User: A methionine sits among the hydrophobic side chains on the strands of this site. The target is an OB-fold domain-containing protein from Burkholderia pseudomallei, and the binder is a nanobody.

Target: MAAQSGGGVVYASTTIFPKHGAAYNVALVSLNEGFRMMSTIVTDSADALAPGTPVQVDFDETDGMPRVIFRPLS

Starting nanobody: QVQLQESGGGLVQAGGSLRLSCAASGRSIIILGMGWYRQAPGKERELVATILSDGLTDYADSVRGRFTIARDNAKNTVYLQMNSLNPEDTAVYYCNALLVPGGGRPPQFYWGQGTQVTVSS

Predicted complex (target, then binder):
């Protein structure tokens, strides 16, 4: 079925810089299966947020709250 | 605690219009993006429209030109104007948000409970 890969590319992203603390990002990821979804890219590098960057779905858990994220392929 | 409150669904004849609203509530939240997904019976939930914090919008091909997403930042509210509705738009519409809930917590996804849209021929 179409969603097995979990791979895609960054379609668009933006970064929010709060007055204090870490920056946050939001991205639209274009999945290899042709669908887009909103998510966040977990990365230490601003270059990873550029459109066209290959990413892979991952799953993390914070305070017992599971969430879908994407990580750059590298 | 964060909640998404949807409204505006209902029954409409083909060719008609509806406007959905979704308000995000919570103390000290930062909205990163909001949008709508829909799920028709027997089908997977699909993205309909998204608006990111910088104002960038995206639409599913099936609704482009007929649906418009907009937001009111002062109210943490997103709207979906749905024009030229047809029976294939019949689905439960779910508001979705990626936001920072405060208290040092990382961004999280939140979903509304869904609102039914039914388009009769």
């Amino acid at each position: 079925m179409a969603a097995q890969s979990g791979g895609g590319v960054v379609y668009a992203s933006t970064t929010i810089f709060p007055k204090h603390g870490a920056a946050y990002n939001v991205a639209l990821v274009s999945l290899n299966e042709g669908f887009r979804m909103m998510s966040t890219i977990v990365t230490d590098s601003a270059d990873a947020l550029a459109p066209g960057t290959p990413v892979q779905v991952d799953f993390d858990e914070t305070d017992g709250m599971p969430r879908v994220i994407f990580r750059p392929l590298s | 605690q964060v909640q998404l409150q949807e409204s505006g669904g209902g029954l409409v004849q083909a060719g008609g219009s509806l406007r959905l609203s979704c308000a995000a509530s919570g103390r000290s939240i930062i909205i990163l993006g909001m949008g709508w997904y829909r799920q028709a019976p027997g089908k997977e939930r699909e993205l309909v429209a998204t608006i990111l914090s910088d104002g960038l919008t995206d639409y599913a091909d099936s609704v482009r030109g007929r649906f418009t997403i907009a937001r009111d930042n002062a109210k943490n509210t997103v709207y979906l104007q749905m024009n030229s509705l047809n029976p294939e738009d019949t689905a439960v519409y779910y508001c979705n948000a990626l936001l920072v809930p405060g208290g040092g917590r990382p961004p999280q996804f939140y979903w509304g409970q869904g609102t039914q849209v039914t388009v009769s021929s």

How do they meet?

Expert: All structures and binding effects here are computed, and none is an experimental finding. Numbering runs sequentially along each chain, without an antibody scheme. That methionine, M38, forms a patch with the target's V26 and L28, covered by the nanobody's L52 in CDR2. CDR3 reaches the target's Y24 and the loop around D63. Each mutant is compared with the template, the best design so far.

User: How would binding shift with L52V+Y59F+V100P?

Expert: It would likely weaken greatly, and no reliable pose emerges. Valine may be too short to replace L52 across the target's T14, V26, L28 and M38. However, V100 also leans on the target's Y24 and Y59 grazes its R36, so the blame is shared.

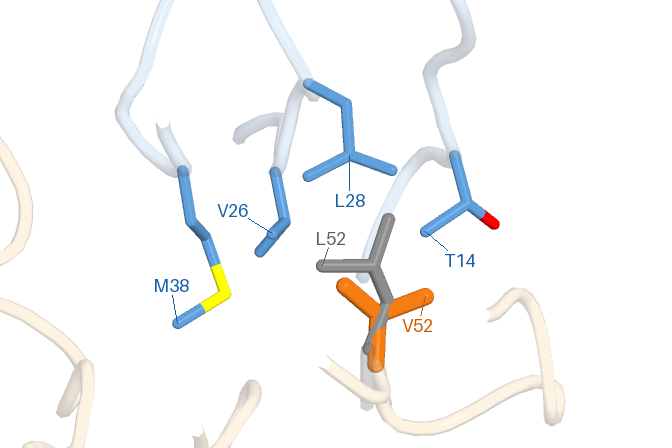
L52V by target T14, V26, L28 and M38, with the old side chain gray, the new orange and the target blue. These views use one predicted model apiece and draw its polar contacts as dashes; some don't hold up in repeat predictions, and the text doesn't count them.

User: Does L32H+D54P disrupt association?

Expert: Yes, severely in the prediction, leaving no dependable structure. L32 in CDR1 rests on the target's I16, Y24 and V26, a greasy surface that may suit polar histidine poorly. Proline could also distort CDR2 where D54 meets the target's T14.

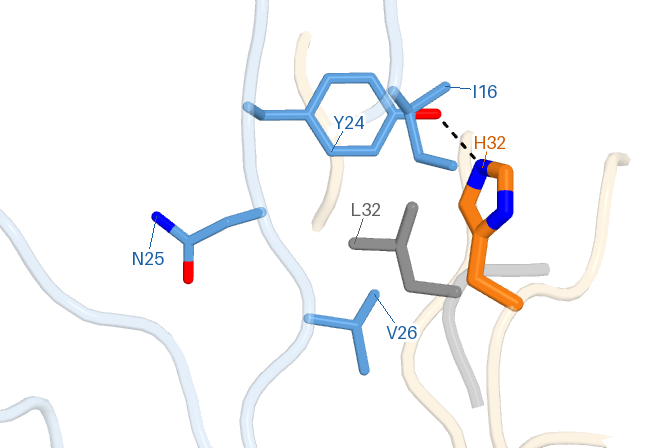
L32H by target I16, Y24, N25 and V26.

User: Is S53A+P106A an improvement?

Expert: No, predicted binding is neither better nor worse. The alanines keep the old contacts, 53 with the target's I16 and 106 with its T62, suggesting that neither the hydroxyl nor the proline ring is essential.

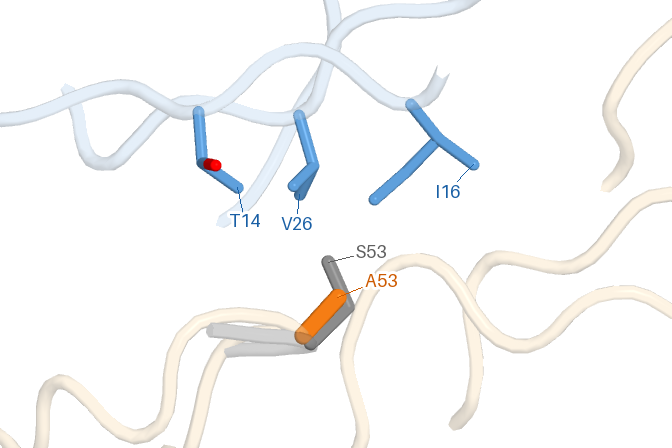
S53A by target T14, I16 and V26.

User: Will G33L+D54S+A97T let the nanobody engage more strongly?

Expert: No, far less strongly, by prediction, and its placement is uncertain. G33 and A97 both skim the target's M38, so larger side chains may crowd it. Serine also alters the residue touching the target's T14.

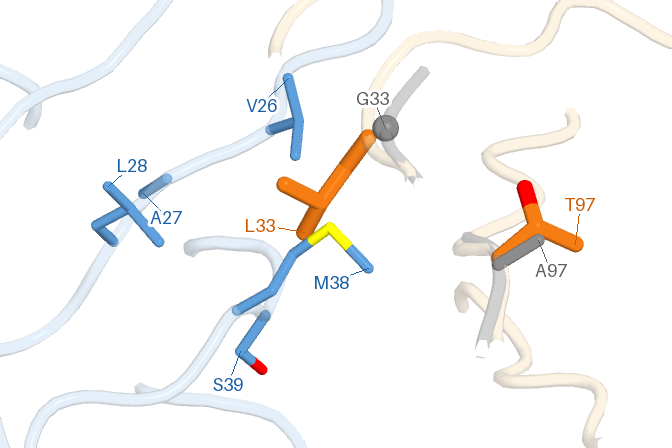
G33L+A97T overlaid on the template's pose, by target V26, L28 and M38.

User: True or false: S53T+D58H+P106Y binds less tightly than the template.

Expert: True, it is predicted to bind much less tightly, with no trustworthy pose. Histidine gives up D58's salt bridge to the target's R36, while 53 and 106 grow beside the target's I16 and T62. These effects cannot be separated.

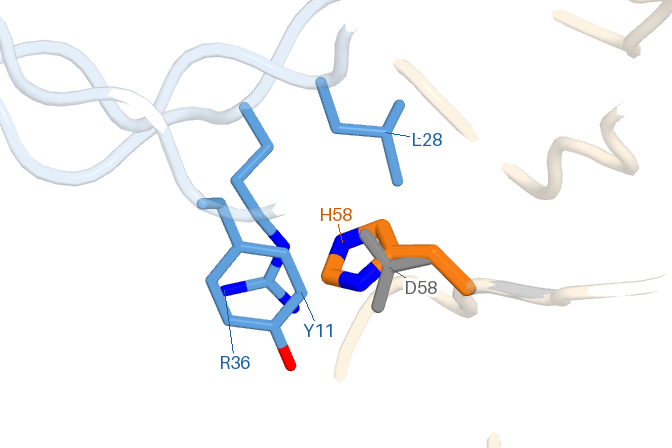
D58H overlaid on the template's pose, by target Y11, L28 and R36.

User: Does L56G+D58M outperform the template?

Expert: No, it underperforms badly in the model, which finds no convincing fit. Glycine removes the side chain resting on the target's A12, and methionine cannot form the salt bridge. Losing both may leave this end of CDR2 unsupported.

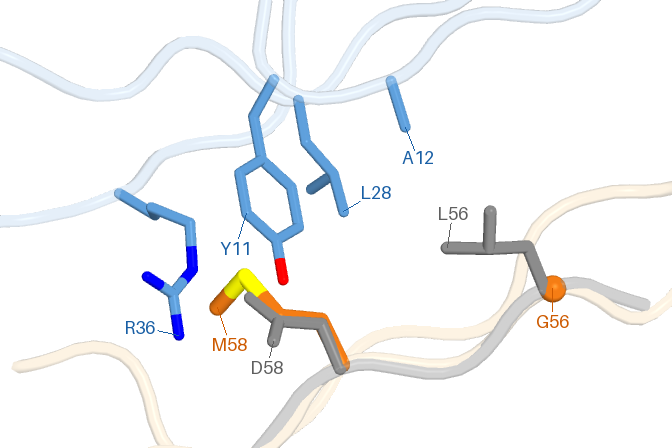
D58M+L56G overlaid on the template's pose, by target Y11, A12, L28 and R36.

User: What would P106L+Q108H do to binding?

Expert: It would probably strengthen it. P106 meets only the target's T62, whereas leucine also reaches D63 and R67 and makes a backbone hydrogen bond to D63. Q108 merely brushes this region, but histidine hydrogen-bonds to D63 and lies against M65 and R67. The pair seems to grip the target's loop more fully, and this mutant becomes the template.

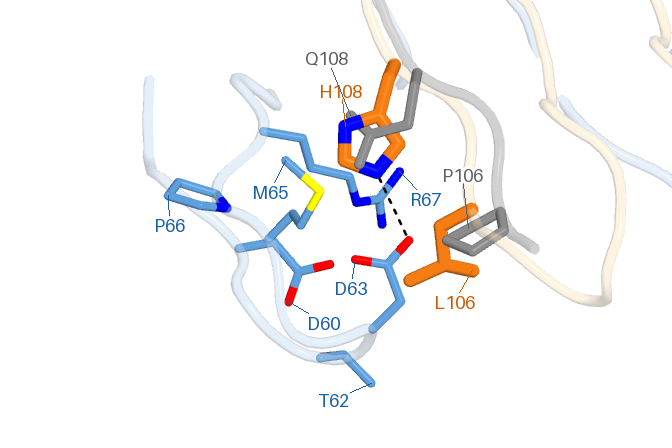
Q108H+P106L by target T62, D63, M65 and R67.

User: Does S53G+P101R disrupt association?

Expert: No, association is predicted to improve, though the contacts do not explain why. Glycine loosens the contact with the target's I16, and arginine only grazes its M65, where proline had no lasting partner. Both substitutions join the template.

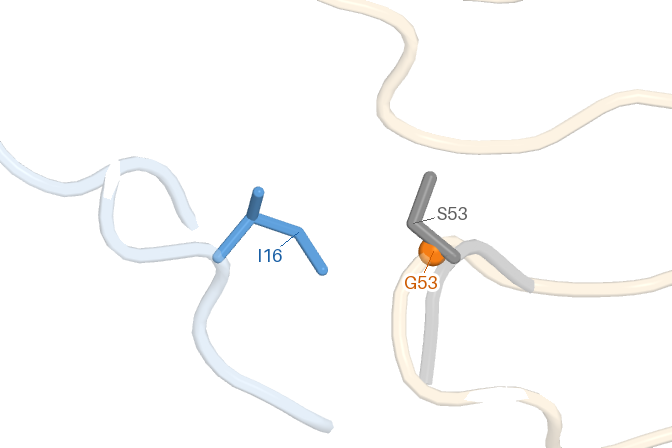
S53G by target I16.

User: Does T50V+L52P+P107E represent an improvement?

Expert: No, a large predicted regression, without a reliable pose. T50 and L52 cover the target's L28 and M38, and proline at 52 may bend that stretch. Glutamate replaces P107, whose ring sits on the target's Y24 while its backbone bonds to R67.

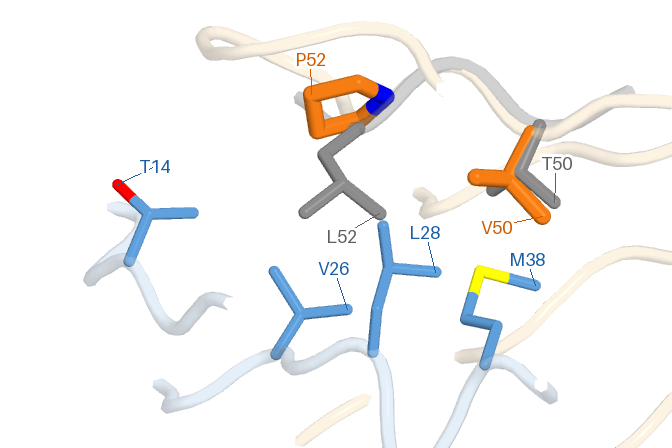
L52P+T50V overlaid on the template's pose, by target T14, V26, L28 and M38.

User: Will T50I+L106F+F109Y make it engage more strongly?

Expert: No, less strongly in the prediction. I50 and F106 keep their predecessors' partners, and Y109 adds hydrogen bonds to the target's S39 and the backbone of M38. Yet the nanobody's P107 loses its backbone bond to the target's R67, so the added bulk may nudge CDR3 out of position.

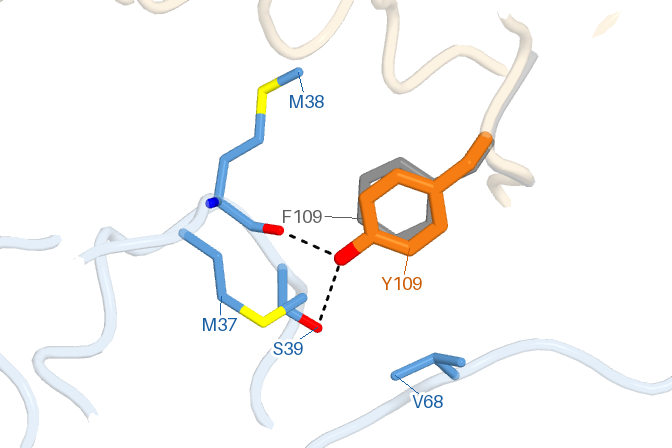
F109Y by target M37, M38, S39 and V68.

User: True or false: G33M+N96L+P107D binds less tightly.

Expert: True, far less tightly according to the model, which cannot place it with confidence. G33 and N96 only just reach the target's M38, and methionine at 33 may not fit. Aspartate puts a charge where proline meets the target's Y24.

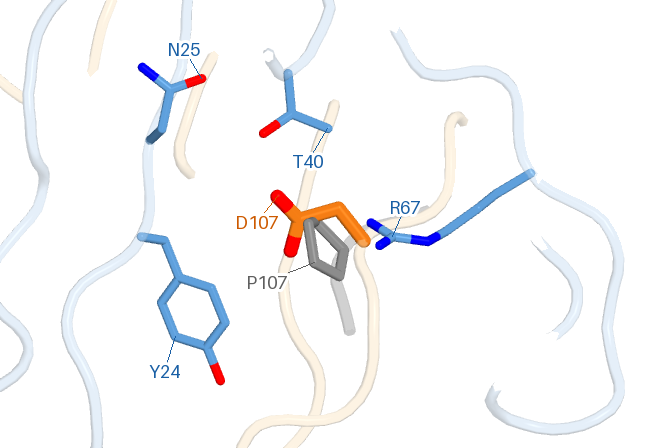
P107D overlaid on the template's pose, by target Y24, T40 and R67.

User: Does L32V+L106R+F109T beat the template?

Expert: No, it is predicted to fall far short. V32 keeps leucine's partners. R106 gains a salt bridge to the target's D60 but sits near the like-charged R67, and T109 abandons phenylalanine's contacts with the target's M38 and S39. The nanobody's R105 also loses its backbone bond to the target's Y24. Repulsion and a disturbed CDR3 are plausible causes.

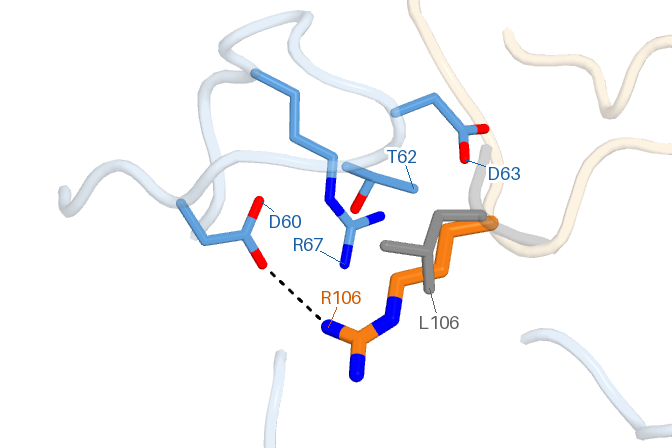
L106R by target D60, T62, D63 and R67.

User: How would binding shift with L52F+D58Y+F109S?

Expert: It would probably strengthen. F52 keeps leucine's partners and adds the target's S13 and A27. Y58 trades the R36 salt bridge for contact with the target's A12, still touching L28. S109 leaves the interface, while the nanobody's Y37 gains a hydrogen bond to the target's M38 backbone. Broader aromatic coverage may drive the gain; evidently neither the salt bridge nor F109 is indispensable. All three enter the template.

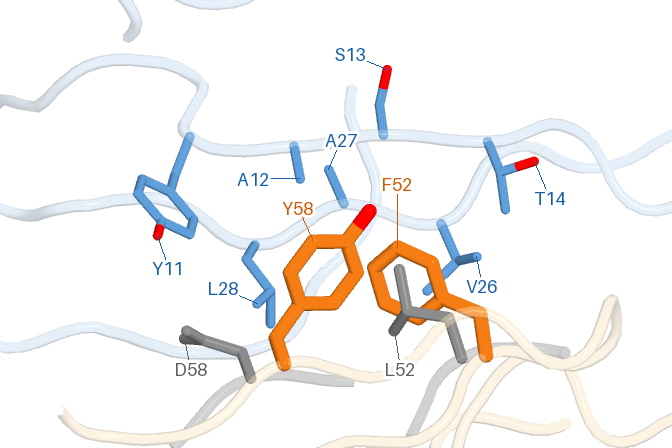
L52F+D58Y by target A12, S13, T14, V26, A27 and L28.

User: Does F52S+G104R disrupt association?

Expert: Yes, heavily in the prediction, and no credible pose remains. Serine is too small to cover the target's V26, L28 and M38 as phenylalanine does. Arginine may also crowd the target's Y24, which G104 skims.

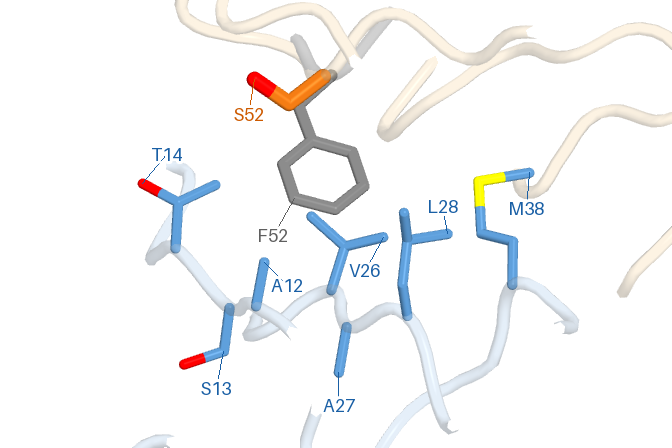
F52S overlaid on the template's pose, by target T14, V26, L28 and M38.

User: Is F52M+L106I+Y110N an improvement?

Expert: No, a steep computed regression, with the pose unresolved. Methionine is hydrophobic but lacks F52's flat face, and isoleucine branches differently from L106 against the target's loop. Y110 has no persistent target contact, so any effect there is probably indirect.

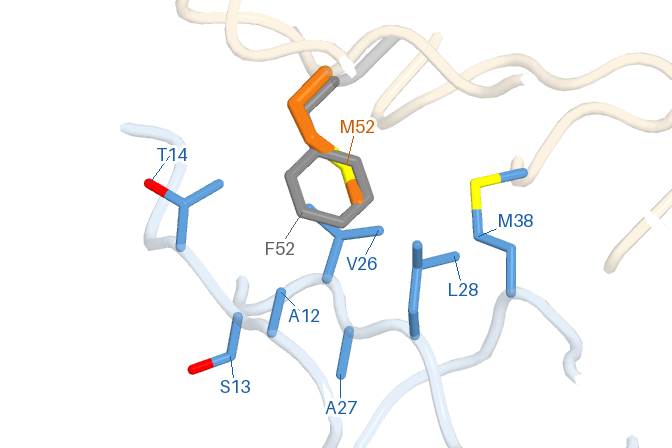
F52M overlaid on the template's pose, by target T14, V26, L28 and M38.

User: Will G33P+T50S+Y59L give stronger engagement?

Expert: No, the expected engagement is much weaker. P33 gains the target's I16 and V26, but the neighbouring L32 loses I16 and Y24, suggesting that proline reshapes CDR1. S50 barely reaches the target's L28, on which threonine rests, and L59 drops a faint contact with its R36.

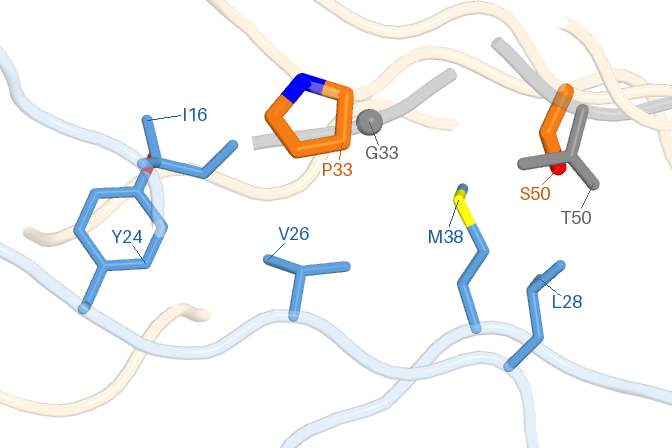
G33P+T50S by target I16, Y24, V26, L28 and M38.

User: True or false: F52L+G53S+H108V binds less tightly.

Expert: True, much less tightly in the model, and the pose moves. L52 only grazes the target's T14, S53 loses glycine's light touch on its I16, and V108 gives up histidine's hold on its D63, M65 and R67. Leucine and serine are the starting residues, so the loss probably depends on H108V or on the changed surroundings.

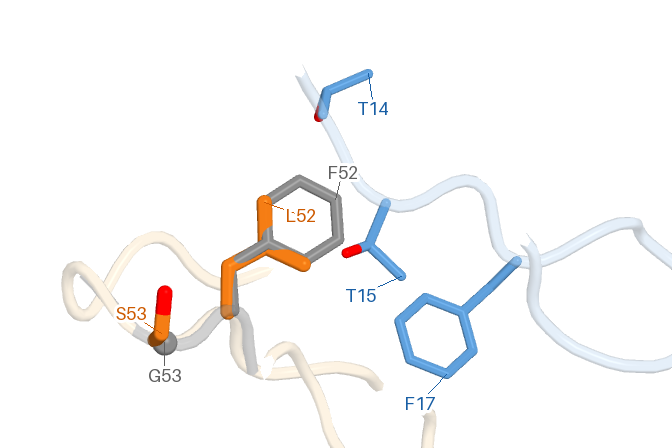
F52L+G53S by target T14, T15 and F17, with the template overlaid on the new pose.

User: Which design comes out best, and what does this target want?

Expert: The best carries L52F+S53G+D58Y+P101R+P106L+Q108H+F109S. It is predicted to bind far better than the start, with a confidently modelled interface.

Final nanobody: QVQLQESGGGLVQAGGSLRLSCAASGRSIIILGMGWYRQAPGKERELVATIFGDGLTYYADSVRGRFTIARDNAKNTVYLQMNSLNPEDTAVYYCNALLVRGGGRLPHSYWGQGTQVTVSS

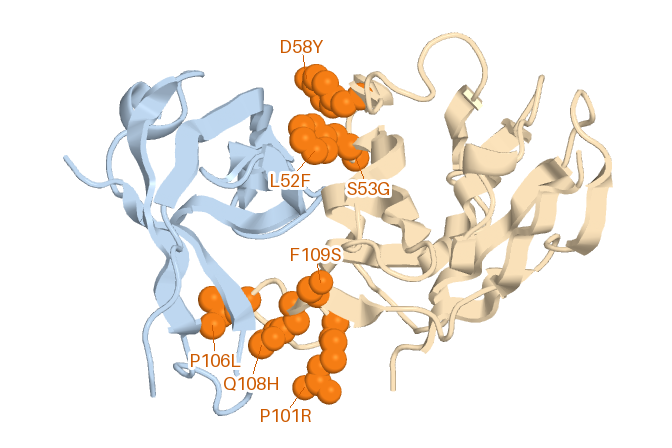
The final complex, target pale blue and nanobody pale orange, with substituted side chains as orange spheres.

The predictions favor aromatic cover on the target's strands, with phenylalanine at nanobody position 52 over V26, L28 and M38, and tyrosine at 58 over A12 and L28. They favor keeping the nanobody's hydrophobic L32 and L98 against the target's V26, and T50 against its L28. In CDR3, they favor leucine at 106 and hydrogen-bonding histidine at 108 against the target's D63 loop, with P107 lying on the target's Y24 and bonding through its backbone to R67.

Since every mutant combines substitutions, the warnings are inferences. The predictions disfavor small or flexible replacements for F52, anything larger than glycine at 33, acids at 107 and arginine at 106. They also disfavor adding polar contacts at the cost of CDR3's backbone bonds to the target.